Edits to a minibinder against a DUF1801 domain-containing protein

The target is a DUF1801 domain-containing protein from Micrococcales.

Target sequence: MLHTPSKKPTLGCTPRSHPVRSEGDPLEYSDNDVHAWIDTIASPTRRRDALTLLEIMKRVSGEEPRMWGSSIIGFGHYHYRYASGVEGDAGAAGFSPRKAAMTVYFPDGTATYARQLERLGPHKTGVVCLYLTDFRKIDLDLLESMITDSYRAMTANRVYGHLAEEFRGGRSGI

Starting binder sequence: MTFKEAKEILLRLMDAFNVDEKTRERFLAEFDDEKSETGEGDTSSLRTYIAFVAPYAQREAAKR

Every structure and binding outcome described here is computed rather than measured.

1. In terms of binding the target, p.Glu30Ala/p.Ile50Glu is predicted to make the binder far inferior to the starting design, which remains the incumbent. The binder's Glu30, in helix 2, hydrogen-bonds to the target backbone at Val127, Val128 and Cys129, while its Ile50, in helix 3, rests against the target's Tyr82. The mutant cannot be placed reliably on the target. Removing a carboxylate and putting a charge at a hydrophobic contact could each do harm, and this pair does not separate them.

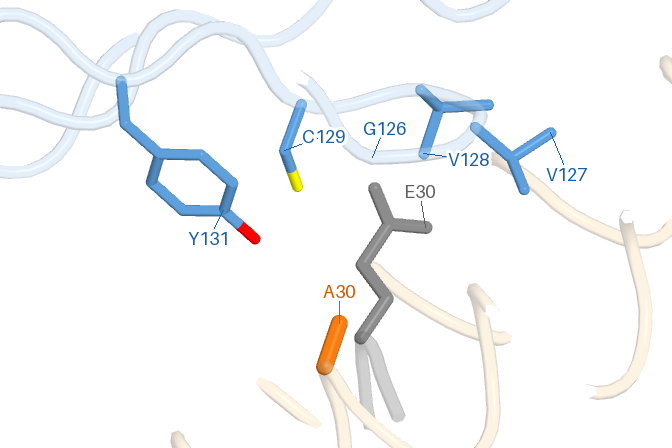
Close-up of p.Glu30Ala, laid onto the earlier pose near target Gly126 to Cys129, with the old side chain gray, the new one orange and target residues blue. Throughout, dashed lines are the polar contacts of just the one model drawn; the description keeps to bonds found in a majority of the models.

2. The p.Phe52Tyr mutant is assessed next, and its predicted binding is stronger than the incumbent's. In binder helix 3, Phe52 lies against the target's Tyr105 and Pro107. Tyrosine keeps these contacts, adds one with the target's Ala90 and hydrogen-bonds to the backbone of its Gly91. The hydroxyl probably supplies a polar anchor at no cost to the ring's packing. The edit is carried forward.

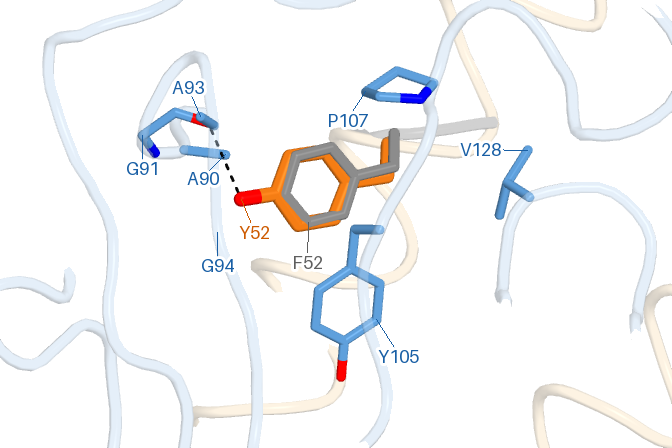
Close-up of p.Phe52Tyr with target Ala90, Gly91, Tyr105 and Pro107.

3. When p.Phe17Tyr is introduced into the incumbent, modelled binding is essentially unchanged. Either ring at this helix 1 position touches the target's Tyr82, and tyrosine adds a hydrogen bond to the target backbone at Ala83. A new bond need not bring a net gain, perhaps because it replaces one with water. The edit is not kept.

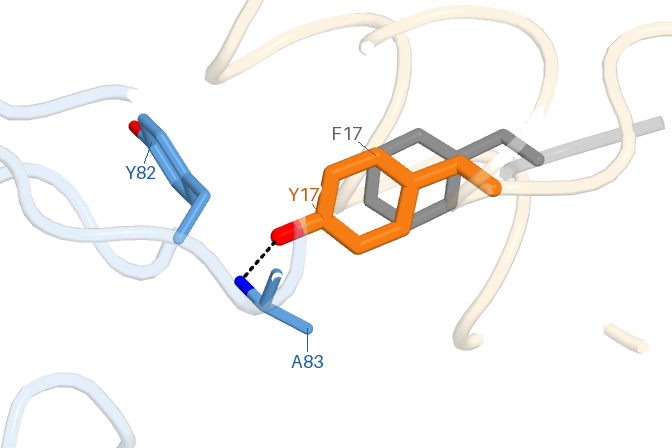
Close-up of p.Phe17Tyr with target Tyr82 and Ala83.

4. For target binding, p.Arg26Gln is expected to leave the binder on par with the incumbent. Arg26, in binder helix 2, hydrogen-bonds to the backbone of the target's Gly126 and leans on its Val127. Glutamine retains only the Val127 contact, while the binder's Ser45 gains a bond to the target backbone at Ser71. The arginine's charge and bond appear dispensable, but the incumbent stands.

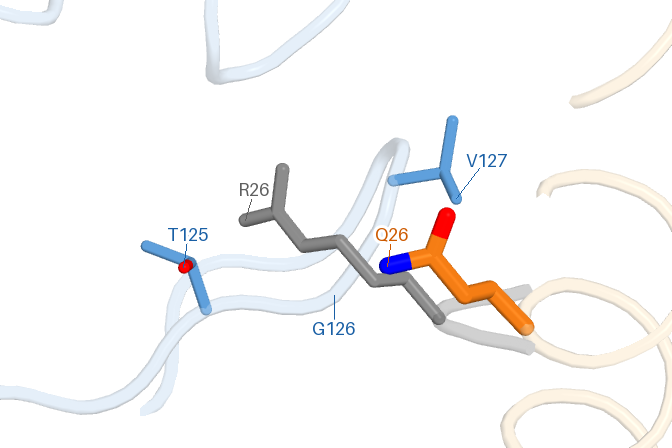
Close-up of p.Arg26Gln with target Thr125, Gly126 and Val127.

5. Here the mutant is p.Ser45Asp, and its computed binding is far stronger than the incumbent's. Ser45, in binder helix 3, hydrogen-bonds to the target's Ser71 and touches its Ile72. Aspartate does both, and also bonds to the target backbone at Ser70 and Ser71 and forms a salt bridge with the target's Arg98. A short carboxylate seems well matched to a loop of hydrogen-bond donors beside a positive charge. The binder's Glu37 and Thr48 also gain bonds to the target backbone. This mutant becomes the incumbent.

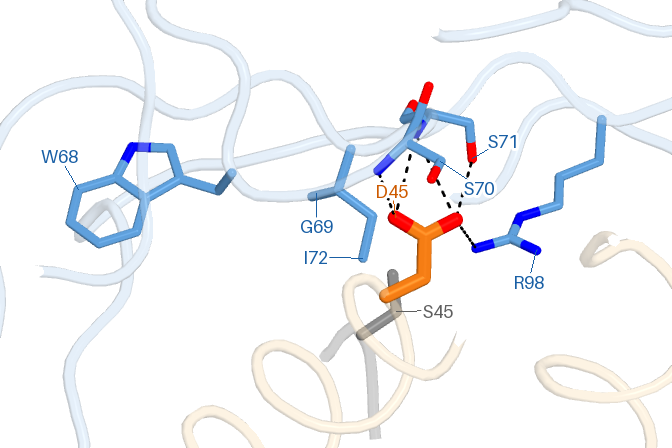
Close-up of p.Ser45Asp with target Ser70, Ser71, Ile72 and Arg98.

6. With p.Leu13Tyr introduced, predicted binding stays about the same. Tyrosine, like leucine at this helix 1 position, packs against the target's Tyr82, but the binder shifts. Its Phe17 now reaches the target's Gly161, while its Tyr52 loses the bond to the target's Gly91. These and other gains and losses may cancel, and the edit is set aside.

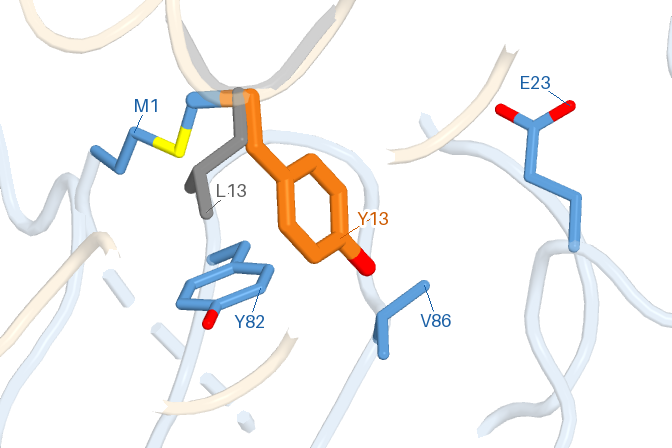
Close-up of p.Leu13Tyr with target Tyr82 and Val86, the old binder laid onto the new pose.

7. In terms of binding, p.Ala16Thr is predicted to put the binder level with the incumbent. Ala16, in binder helix 1, only grazes the target's Ser84, and threonine finds no lasting partner. The binder's Arg59 loses a hydrogen bond to the target's Tyr160 without evident cost. Position 16 seems to contribute little, and alanine stays.

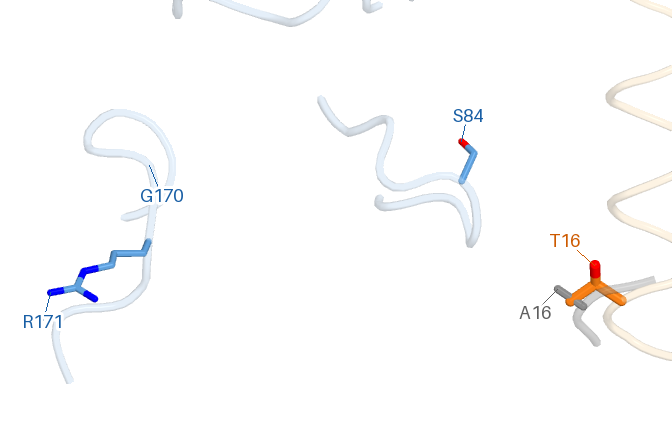
Close-up of p.Ala16Thr with target Ser84, Gly170 and Arg171.

8. The p.Arg12Glu/p.Asp45Asn mutant is assessed here, and its modelled binding is weaker than the incumbent's. In binder helix 1, Arg12 hydrogen-bonds to the backbone of the target's Ser84, which glutamate scarcely reaches. In helix 3, Asn45 still bonds to the target's Ser70 and Ser71, but the neutral amide cannot form the salt bridge with its Arg98. That lost charge is a plausible cause, although the edit at position 12 may share responsibility. Neither is kept.

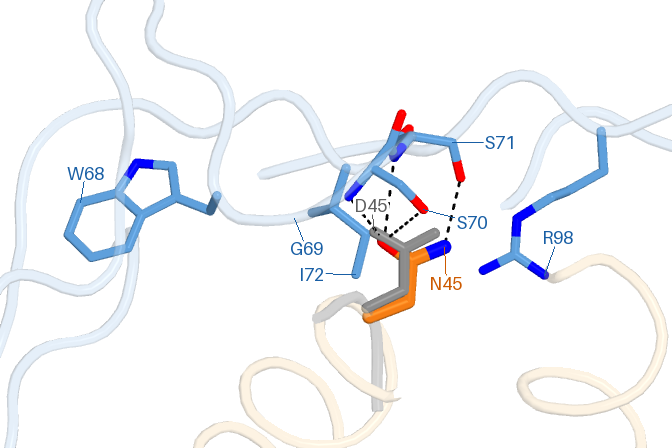
Close-up of p.Asp45Asn with target Ser70, Ser71, Ile72 and Arg98.

9. When p.Tyr56Phe is introduced, computed binding is essentially unchanged. Both rings at this helix 3 position lie against the target's Gly109, Val127 and Val128. A backbone-to-backbone hydrogen bond with the target's Pro107 drops out, as does the contact between the binder's Gln58 and the target's Leu163. The ring apparently serves without its hydroxyl, though tyrosine remains in the incumbent.

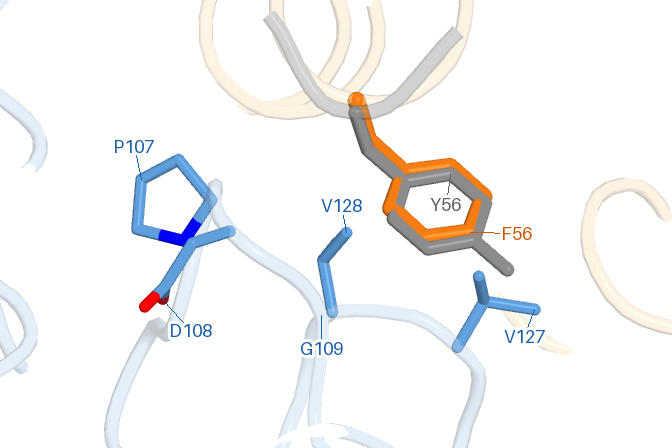
Close-up of p.Tyr56Phe with target Pro107, Gly109, Val127 and Val128.

10. As regards binding, p.Ile9Val is expected to leave the binder comparable to the incumbent. Ile9, in binder helix 1, just brushes the target's Val86, and the shorter valine has no persistent contact. There is probably little packing here to lose. The binder's Arg59 also parts from the target's Asp108 and Tyr160 with no apparent penalty. The edit is not adopted.

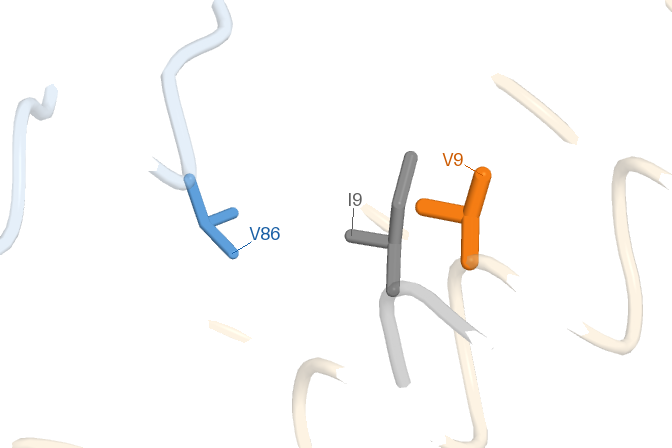
Close-up of p.Ile9Val with target Val86.

11. For the p.Glu30Tyr/p.Thr48Phe mutant, predicted binding is far weaker than the incumbent's. Tyr30, in binder helix 2, gives up glutamate's bonds to the target backbone from Val127 to Cys129 and bonds instead to the target's Arg98 and Tyr105. In helix 3, Phe48 touches the target's Trp68 and Gly69 but loses threonine's bond to the Trp68 backbone and its contact with Ile72. The pose shifts, and the binder's Glu34 leaves the target's Tyr105. Either bulky ring could be responsible, and both are discarded.

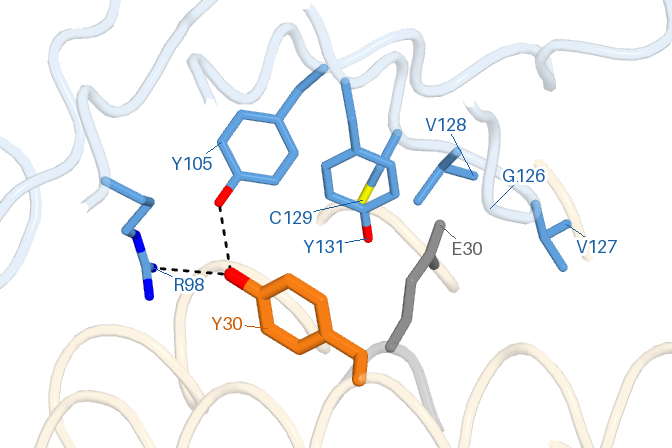
Close-up of p.Glu30Tyr with target Arg98, Tyr105 and Gly126 to Cys129.

12. Introducing p.Ala51Asp leaves modelled binding much as it was. Ala51, in binder helix 3, touches the target's Tyr80. Aspartate keeps that contact, hydrogen-bonds to Tyr80, reaches the target's Asp89 and bonds through its own backbone to the target's Tyr78. The cost of desolvating a carboxylate near another acid may offset these gains. The incumbent is retained.

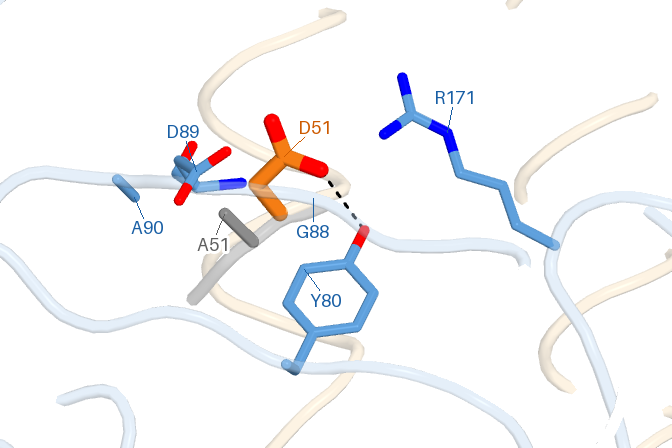
Close-up of p.Ala51Asp with target Tyr80, Asp89 and Ala90.

13. In terms of binding the target, p.Glu30Met is predicted to make the binder far inferior to the incumbent. Methionine in helix 2 still lies against the target's Gly126 and Val127, but glutamate's hydrogen bonds to the backbone from Val127 to Cys129 are gone. This edit isolates position 30 and suggests that a side chain of similar length cannot stand in for the carboxylate. Mutants 1 and 11, which also remove it, fit that reading. Glu30 stays.

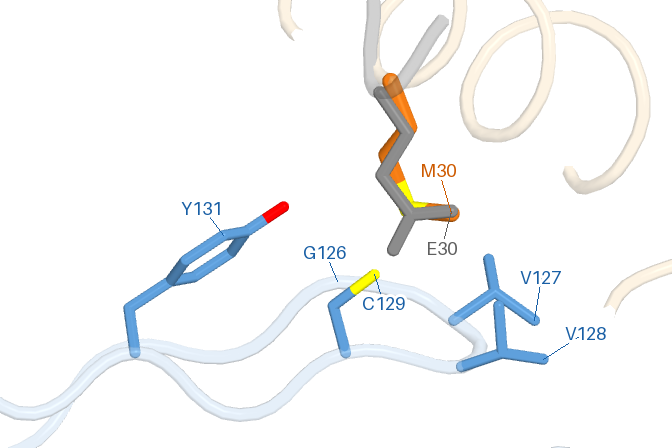
Close-up of p.Glu30Met with target Gly126, Val127, Val128 and Cys129.

14. The mutant assessed here is p.Glu34Asp, and its computed binding is weaker than the incumbent's. Glu34, in binder helix 2, forms a salt bridge with the target's Arg98 and both packs against and hydrogen-bonds to its Tyr105. Aspartate preserves the salt bridge but loses Tyr105. Since the charge is the same, the missing methylene, and with it the reach, is the likely cause. The edit is dropped.

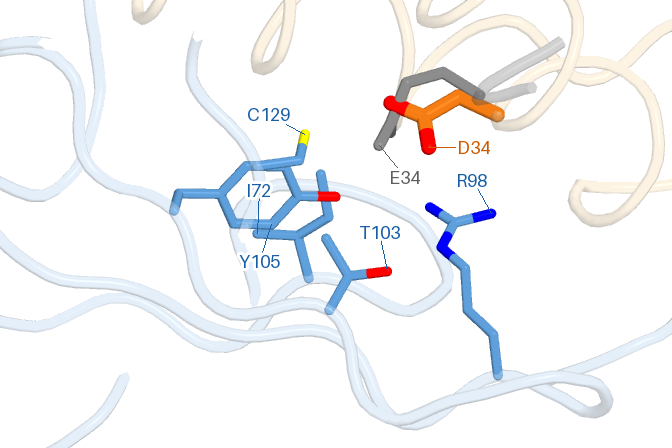
Close-up of p.Glu34Asp with target Arg98 and Tyr105.

15. When p.Asp45Ser/p.Tyr56Thr is introduced into helix 3 of the incumbent, predicted binding is greatly weakened. Ser45 still bonds to the target's Ser71 but loses its Ser70 and Arg98. Thr56 gains hydrogen bonds to the target backbone at Pro107 and Gly109 while losing contact with Val127. The first edit reverses the large gain of mutant 5 and may explain much of the decline, so the effect of removing the ring at position 56 is uncertain. Neither edit is kept.

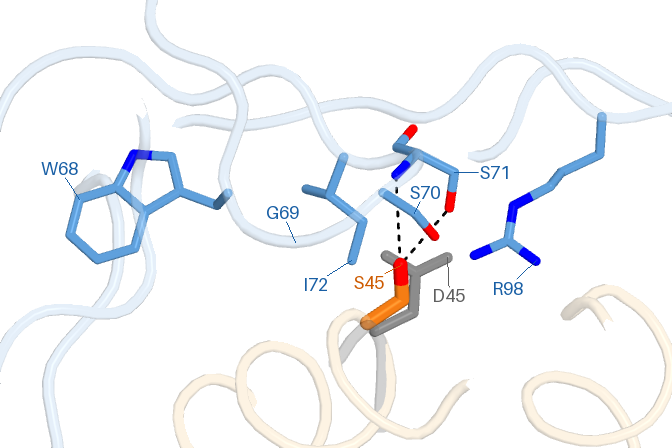
Close-up of p.Asp45Ser with target Ser70, Ser71, Ile72 and Arg98.

16. For target binding, p.Phe27Leu/p.Thr48Val is predicted to make the binder superior to the incumbent. Leucine in helix 2 touches the target's Val127, as phenylalanine does. In helix 3, valine gives up threonine's bond to the backbone of the target's Trp68 and packs against that residue as well as Ile72. A nonpolar side chain of threonine's shape may suit these hydrophobic neighbors, but neither edit is tested alone, so neither can claim the gain. Both are carried forward.

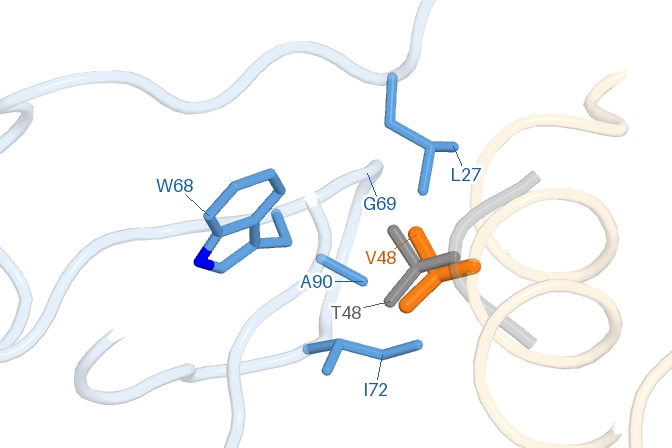
Close-up of p.Thr48Val with target Trp68, Gly69 and Ile72.

17. In the p.Arg47Met mutant, modelled binding is on par with the incumbent's. Arg47, in binder helix 3, hydrogen-bonds to the target backbone at Asp25 and Pro26 and touches the target's Leu27. Methionine holds none of these contacts, while the binder's Ala54 regains one with the target's Tyr82. The arginine's bonds to this loop seem to add little, and the incumbent stands.

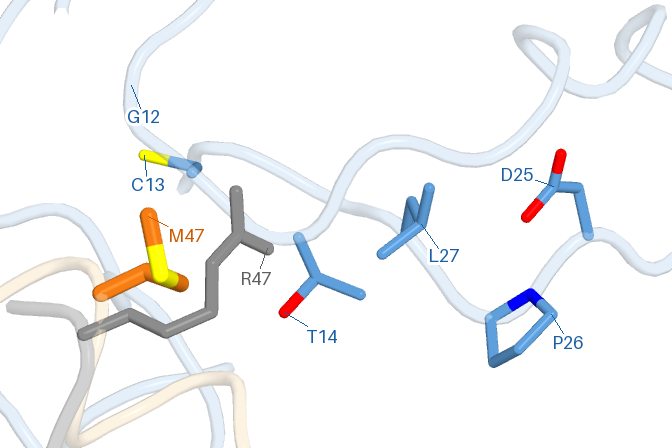
Close-up of p.Arg47Met with target Asp25, Pro26 and Leu27.

The best design overall is mutant 16, which differs from the start by p.Phe27Leu/p.Ser45Asp/p.Thr48Val/p.Phe52Tyr. It is predicted to bind far better than the starting design, and its interface is modelled with confidence.

Final binder sequence: MTFKEAKEILLRLMDAFNVDEKTRERLLAEFDDEKSETGEGDTSDLRVYIAYVAPYAQREAAKR

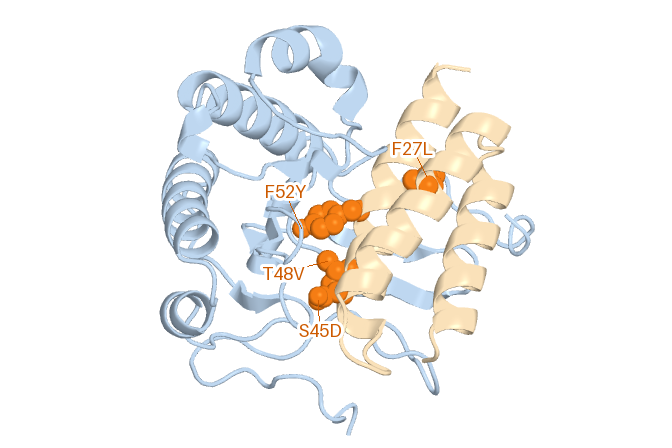
The whole final complex, with the target pale blue, the binder pale orange and the side chains that differ from the start as orange spheres.

The predictions favor a binder that presents well-placed carboxylates from helices 2 and 3. Position 30 needs glutamate against the target backbone from Val127 to Cys129. Position 34 prefers glutamate, long enough to engage both the target's Arg98 and its Tyr105. Position 45 prefers aspartate, which links the target's Ser70 and Ser71 to its Arg98.

Around these anchors, the predictions favor tyrosine at binder position 52, packing against the target's Tyr105 and Pro107 and bonding to its Gly91 backbone. Either tyrosine or phenylalanine serves at position 56. Leucine at 27 and valine at 48, facing hydrophobic target residues, are favored as a pair.

The changes to avoid, on these predictions, are removing the carboxylate at binder position 30, shortening the one at 34 and returning to serine at 45. Asparagine at 45, glutamate at 12 or 50, phenylalanine at 48 and threonine at 56 are suspect, but appear only alongside other edits. The single substitutions tried in helix 1 and at positions 26, 47 and 51 make little predicted difference, even when they add or remove a hydrogen bond.